The target is a helix-turn-helix protein from Chromobacteriaceae.

Target sequence: MEQQARKAPSPTGQVGEVLNLLRQHAKSGKPLYSLTLTGNYSIPEAASRIHELRGMGFNIISVIHSAVYFRGKERRRVAQYVLGTPEWPRPGYGKVEEAA

Starting antibody Fv, numbered sequentially along each chain: VH: QVQLVQSGAEVKKPGSSVKVSCKASGGSFSNYLISWVRQAPGQGLEWMGWIIPSNGVANYAQKFQGRVIITADESSNTAYMELNSLKSEDTAVYYCAKDHLKLLSPDAYIINMNFDIWGQGTMVTVSS VL: DIVLTQTPLSLPVSLGDQASISCRSSQSQREEFFVPDQHWYLQKPGQSPKLLIYKVSNRASGVPDRFSGSGSGTDFTLKISRVEAEDLGVYFCSQAWSALYATFGAGTKLELK

The two are predicted to dock like this:
Amino acid sequence: MEQQARKAPSPTGQVGEVLNLLRQHAKSGKPLYSLTLTGNYSIPEAASRIHELRGMGFNIISVIHSAVYFRGKERRRVAQYVLGTPEWPRPGYGKVEEAA
Amino acid sequence: QVQLVQSGAEVKKPGSSVKVSCKASGGSFSNYLISWVRQAPGQGLEWMGWIIPSNGVANYAQKFQGRVIITADESSNTAYMELNSLKSEDTAVYYCAKDHLKLLSPDAYIINMNFDIWGQGTMVTVSS
Amino acid sequence: DIVLTQTPLSLPVSLGDQASISCRSSQSQREEFFVPDQHWYLQKPGQSPKLLIYKVSNRASGVPDRFSGSGSGTDFTLKISRVEAEDLGVYFCSQAWSALYATFGAGTKLELK
């Protein structure tokens, strides 16, 4: 069983803040949009933070919406981030070294 | 043409668990999003959660968070819904249903939740 | 949470009648972000639901053109121009919210007078 008794990373800074928001929104059932991160939480490179979390093995998908209304204005091609179950590791994490 | 065939009816006692299966045939399971929807006798429809079988990502309705586990085995084209800590109000017909998933990039999807194919339903009766 | 209100709950008709079913979504949950996808399903007695209309006005495969959907914002309507016996059953409106959940109305039973 020991492919490494690994423990989920505990990132800090804005990466950690994004992870905590993903957890909060998974628990509340409210969507977390890229616009929420940049506009409401002042995280200007939200996509990069998501990429970093995925690189750590967190189970995050993007759902792309053609239009989202935000503060009374239509915004196009908006990402929504969904923290899946299990949160960590995502299915198949750690198998990349075999496929390469 | 795609078909979803579910496991048979079950009678359960309160406090126990149930695991319902949903087998897909006639198409690639990796292009599906599978939802579970239940219908109590004489009642409307209640969405429980979905899974993307190709990567194992699942998402649950808030009401069922912590009691439901949705899984899939892509190699057998089968999805599963397990509901724990059963109560009498969980008596319902449980349906699996599919949406057509559109993959845009490895981690990015279009998801519509317009369920075009439904399983035949599985009656789960919870009584003491 | 988002509530879908269907009216009427029961709709008695004669064959050949025009029928109209309304679905209203609560507005309070969407003021900052709004991405609703609205659909209609028909459930005939003893059967699973079947997708009838998706994304407000698009007929699913095999659905006759006597069915039409319309609406915007919070108000959606399903119309049947000439009711046939095969159209009898319970109609559910549905709305998907940002891929996180779907909700359903209580249903409208289309039945003979």

All structures and effects described here came from computation, and none was measured experimentally.

Trial 1 combined heavy-chain L104I in CDR-H3 with light-chain E32Q in CDR-L1, and scored level with the starting design, which remained the incumbent. Leucine had rested against target I64, whereas isoleucine only grazed it. Glutamine lay against target F70 just as glutamate had, suggesting that this contact did not need a negative charge.

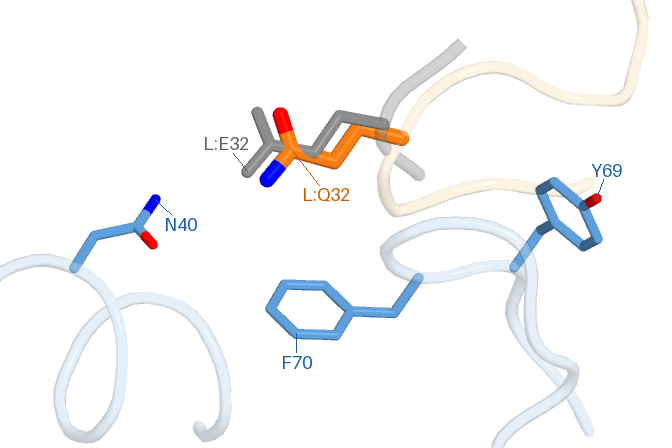
Light-chain E32Q near target N40, Y69 and F70, with the old side chain gray, the new one orange and target residues blue. The close-ups each come from a single predicted structure, whose polar contacts are dashed; some don't hold up in repeat predictions, and the text doesn't count them.

Trial 2, light-chain F34Y in CDR-L1 and A99F in CDR-L3, was disfavored by the calculation. Tyrosine kept the contact with target Y69 and added a backbone hydrogen bond to it. The small alanine had fitted against target V63, but phenylalanine lost that contact and only brushed H65. The ring may have been too large for the space.

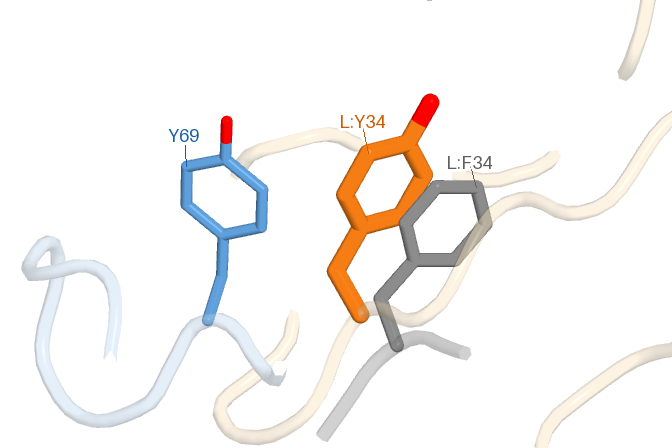
Light-chain F34Y beside target Y69.

Trial 3 paired heavy-chain Y109W in CDR-H3 with light-chain F34Y and gave a poorer predicted binder. Tryptophan preserved the packing against target I61 and the backbone hydrogen bonds to S62 and I64. Light-chain Y34 again bonded to the backbone of target Y69, and heavy-chain A108 gained contact with target I64. These contacts did not explain the decline.

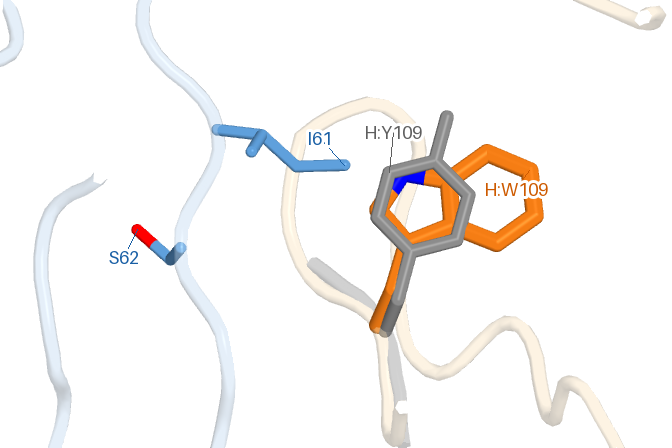
Heavy-chain Y109W with target I61 and S62.

In trial 4, light-chain F34H and S98T were computed to be roughly neutral, and the incumbent stayed. Histidine kept little of phenylalanine's contact with target Y69. In CDR-L3, threonine still leaned on target P31 but lacked serine's hydrogen bonds to Y33 and Q80. Those interactions seemed dispensable, at least in this combination.

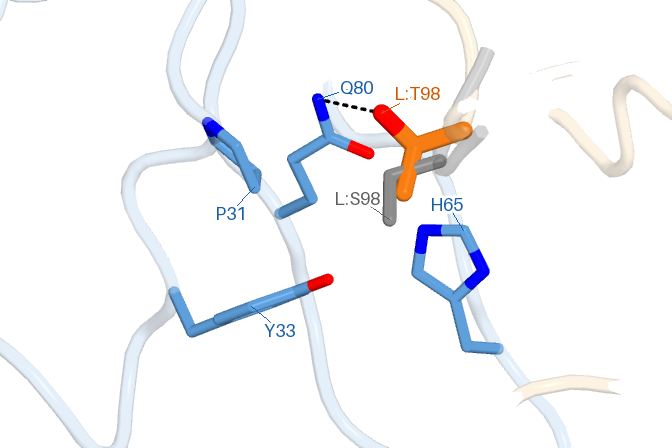
Light-chain S98T among target P31, Y33, H65 and Q80.

Light-chain F33Y and L100E, in trial 5, were predicted to destabilize the complex. In CDR-L1, phenylalanine had lain against target Y33, while the new tyrosine only skimmed that residue, V68 and Y69. In CDR-L3, leucine had covered target G29, P31 and V82. Glutamate traded this for a hydrogen bond to target Q80, and light-chain S98 lost its own bond there. Although light-chain F34 gained contact with target H65, a charged group was probably ill suited to the nonpolar patch that leucine had occupied.

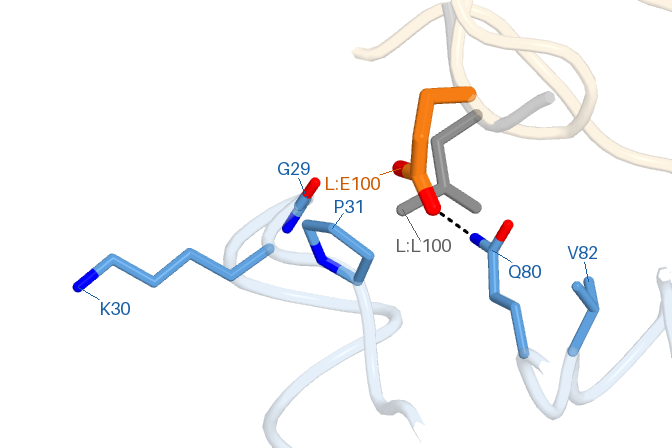
Light-chain L100E with target G29, K30, P31, Q80 and V82.

Trial 6 introduced heavy-chain N55L in CDR-H2 and light-chain E32M, and scored below the incumbent. Asparagine had hardly reached target P91, whereas leucine settled against I61. Methionine extended glutamate's contact with target F70 to Y33 and V68. Heavy-chain A108 and light-chain F34 gained contacts too, so the added packing left the result unexplained.

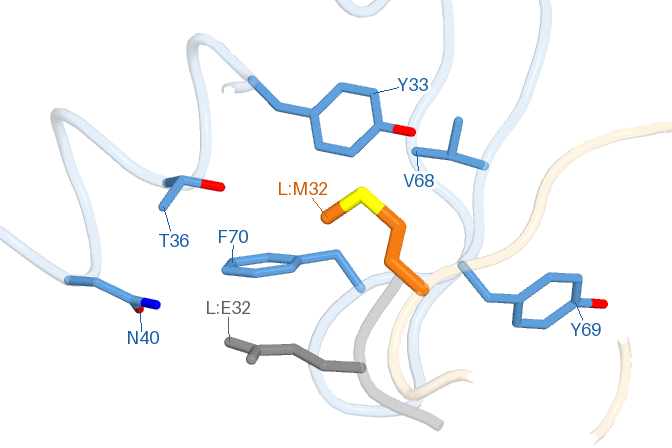
Light-chain E32M amid target Y33, T36, N40, V68, Y69 and F70.

The calculation disfavored trial 7, light-chain V35G in CDR-L1 with S98N. Valine had only grazed target A67, and glycine made no lasting contact. Asparagine retained the backbone hydrogen bond to target Q80 but lost serine's interactions with P31 and Y33. Light-chain E32 also left target F70, while heavy-chain A108 met target I64. Since threonine at light-chain 98 had been tolerated without the Y33 bond, lost packing or a loop loosened by glycine seemed likelier causes.

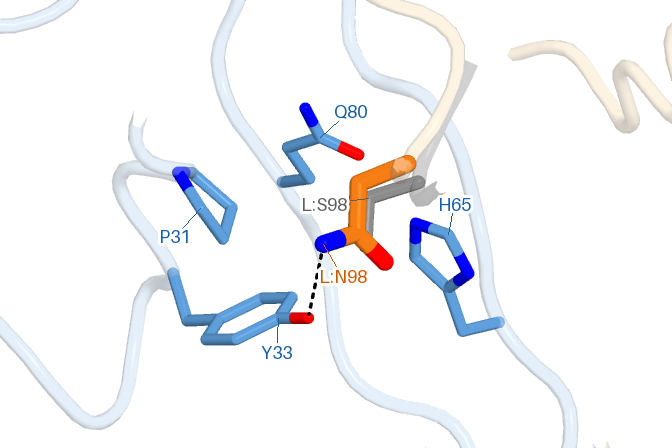
Light-chain S98N with target P31, Y33, H65 and Q80.

Trial 8, heavy-chain D107Y in CDR-H3 with light-chain V35T, gave a better predicted binder and became the incumbent. Aspartate had formed a salt bridge with R54, on a target helix. Tyrosine gave that up but kept the packing against R54 and the backbone hydrogen bond to target S62. It also reached R90, in a target loop, both lying against it and hydrogen bonding to it. An aromatic ring suits arginine's flat, charged end, which may have outweighed the lost salt bridge. Light-chain T35 meanwhile packed against target V68, so either change could have contributed.

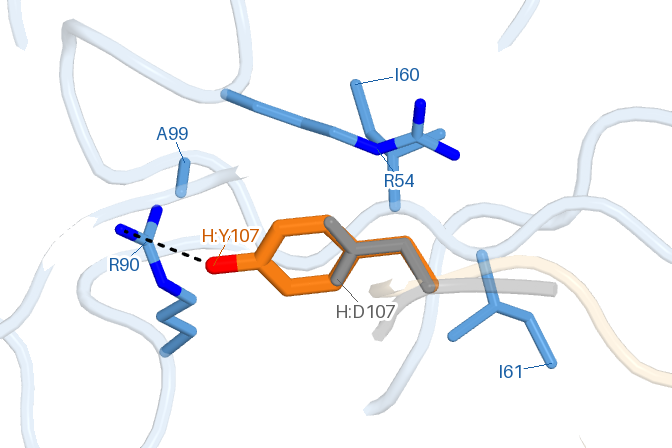
Heavy-chain D107Y with target R54, I60, I61, R90 and A99.

Trial 9 made heavy-chain Y107L and light-chain E31P in CDR-L1, and was computed to be unfavorable relative to the new incumbent. Leucine held on to target R54 and the S62 backbone and picked up I61, but lost R90 altogether. Proline removed glutamate's faint contact with target K30. Hydrophobic bulk alone apparently could not replace tyrosine, though proline may also have constrained its loop.

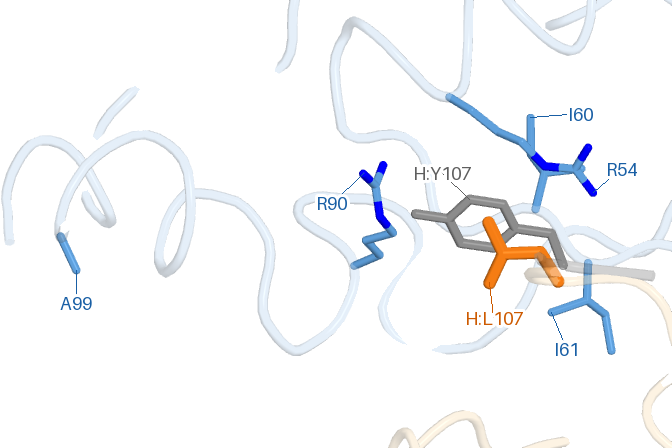
Heavy-chain Y107L near target R54, I60, I61, R90 and A99.

Heavy-chain Y107S and light-chain S98H, in trial 10, scored below the incumbent. Serine kept target R54 and the S62 backbone bond but did not reach R90. Histidine preserved the interactions of light-chain S98 and added packing against target Y33. Light-chain E32 gained a salt bridge and a backbone bond with target R71, and light-chain F34 bonded to the target Y69 backbone, while light-chain L100 left target K30. Losing R90 was common to this trial and the previous one, supporting a role for tyrosine's reach.

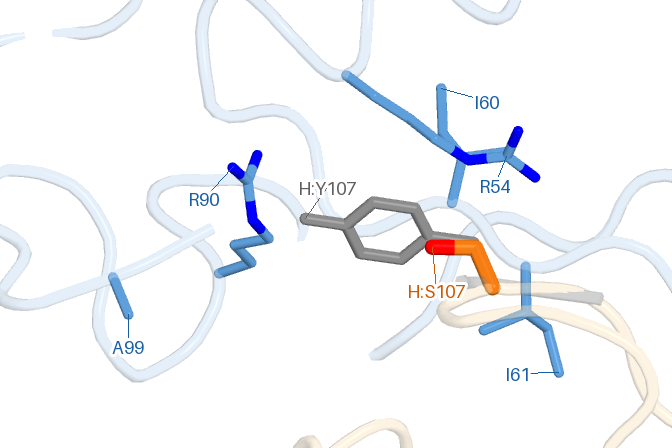
Heavy-chain Y107S alongside target R54, I60, I61, R90 and A99.

Trial 11 changed adjacent CDR-H3 residues, heavy-chain I110Y and I111P, and was strongly disfavored by the calculation. Tyrosine pressed against target I64, which isoleucine had only brushed, and proline maintained the contact with V63. The losses appeared in CDR-L3, where light-chain W97 left target P31 and light-chain L100 left target V82. Reshaping the heavy-chain loop may have disturbed the light-chain loop beside it.

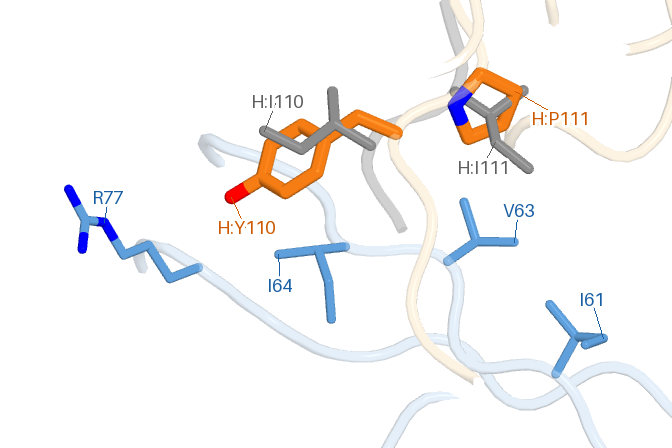
Heavy-chain I110Y and I111P with target I61, V63, I64 and R77.

In trial 12, heavy-chain I111V and light-chain A99Y produced a far poorer predicted binder. Both original residues had rested on target V63. The shorter valine scarcely reached it, and tyrosine found no stable contact with the target. Light-chain S98 also lost its hydrogen bond to target Y33, and light-chain L100 came away from target K30 and P31. As in trial 2, a ring in place of alanine seemed not to fit.

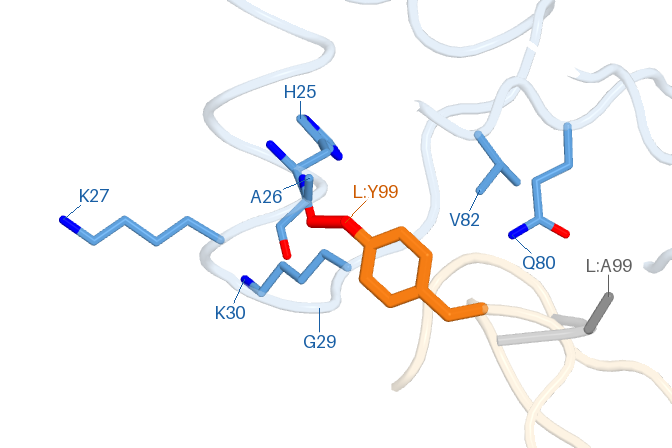
Light-chain A99Y near target H25, A26, K27, G29, K30, Q80 and V82, with the earlier binder superimposed on the new pose.

Trial 13, heavy-chain V57T in CDR-H2 and A108S in CDR-H3, was predicted to stabilize the complex and became the incumbent. Valine had leaned on target I61. Threonine, similar in shape but carrying a hydroxyl, instead lay against the target loop residues N59 and G84 and hydrogen bonded to N59. Serine only skimmed target S62 and I64, where alanine had packed against I64. Light-chain F34 and P36 closed in on target Y69, with F34 bonding to its backbone, while light-chain E32 drew back from target F70. The threonine bond was a plausible source of the gain, but it was not tested alone.

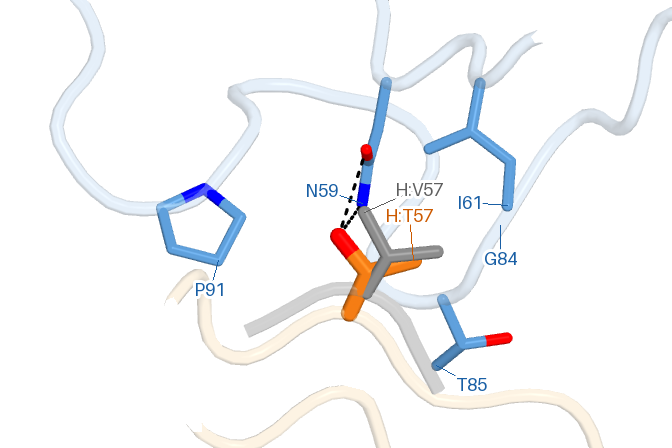
Heavy-chain V57T with target N59, I61, G84, T85 and P91.

Heavy-chain Y109E with light-chain F34M, trial 14, was computed to be unfavorable. Glutamate kept tyrosine's backbone bonds to target S62 and I64 and its contact with I61, but placed a charge beside that hydrophobic side chain. Methionine lost the backbone bond and most of the contact with target Y69, and light-chain P36 also left it. Heavy-chain T57 gained target I61, and light-chain E32 regained target F70. Given that F34H had been tolerated in an earlier design, the new charge was a reasonable suspect.

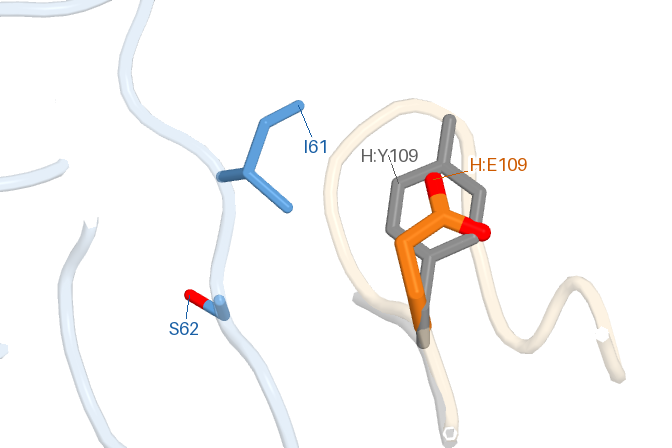
Heavy-chain Y109E beside target I61 and S62.

Trial 15 combined the reversion heavy-chain T57V with light-chain E32D and scored below the incumbent. Valine returned to target I61, giving up G84 and the hydrogen bond to N59. Aspartate rested on target F70, which glutamate had by now only grazed. Light-chain F34, T35 and W97 lost packing against target Y69, H65 and P31, respectively, while light-chain Y101 gained target G29. This was consistent with a useful hydroxyl at heavy-chain 57, although the accompanying change prevented firm attribution.

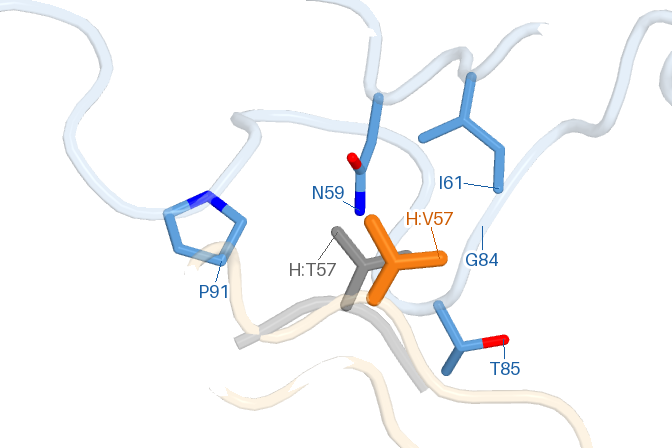
Heavy-chain T57V near target N59, I61, G84, T85 and P91.

Trial 16, heavy-chain I111V with light-chain E31Y, was disfavored by the calculation. This time valine retained isoleucine's contact with target V63. Tyrosine brushed target F70, as glutamate had, and also R71. The contacts offered no clear explanation, but the milder decline than in trial 12 suggested that light-chain A99Y had added to the damage there.

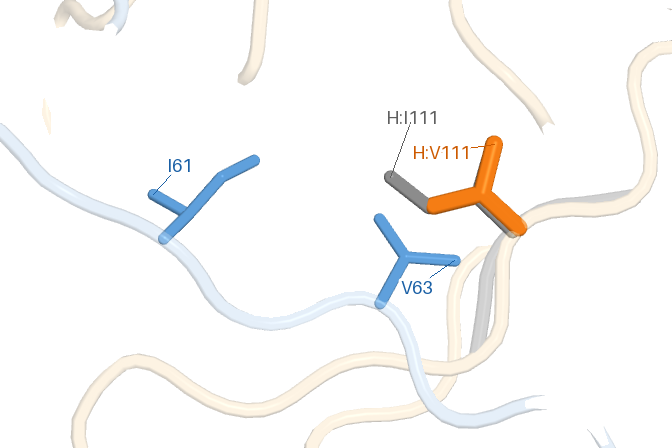
Heavy-chain I111V with target I61 and V63.

The best design was the incumbent from trial 13, carrying heavy-chain V57T, D107Y and A108S and light-chain V35T. It was a far better predicted binder than the start, with a confidently modelled interface.

Final design: VH: QVQLVQSGAEVKKPGSSVKVSCKASGGSFSNYLISWVRQAPGQGLEWMGWIIPSNGTANYAQKFQGRVIITADESSNTAYMELNSLKSEDTAVYYCAKDHLKLLSPYSYIINMNFDIWGQGTMVTVSS VL: DIVLTQTPLSLPVSLGDQASISCRSSQSQREEFFTPDQHWYLQKPGQSPKLLIYKVSNRASGVPDRFSGSGSGTDFTLKISRVEAEDLGVYFCSQAWSALYATFGAGTKLELK

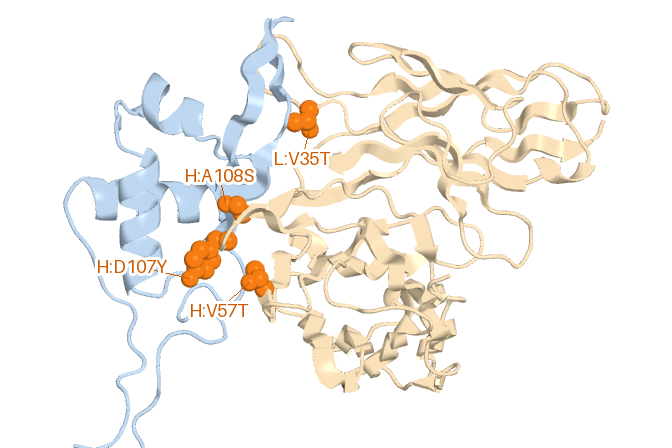
The whole final complex, with the target pale blue, the binder pale orange and side chains that differ from the start as orange spheres.

Overall, the predictions favored a CDR-H3 that paired its backbone with the target strand at S62 and I64, with heavy-chain Y109 against target I61 and heavy-chain I111 against target V63. They favored tyrosine at heavy-chain 107, spanning target R54 and R90, and a small hydrogen-bonding residue at heavy-chain 57 facing target N59, next to the backbone bond between heavy-chain A58 and target T85. In the light chain, they favored a small residue at 99 against target V63, a hydrophobic one at 100 over target P31 and V82, and serine or threonine at 98. Light-chain F33 and F34 covered the target surface around Y33 and V68 to F70.

The predictions argued against aromatic rings at light-chain 99, negative charge at light-chain 100 or heavy-chain 109, shorter side chains at heavy-chain 107, and valine or proline at heavy-chain 111. Because changes came in pairs, each preference remained an inference, and extra contacts alone did not reliably give a better predicted binder.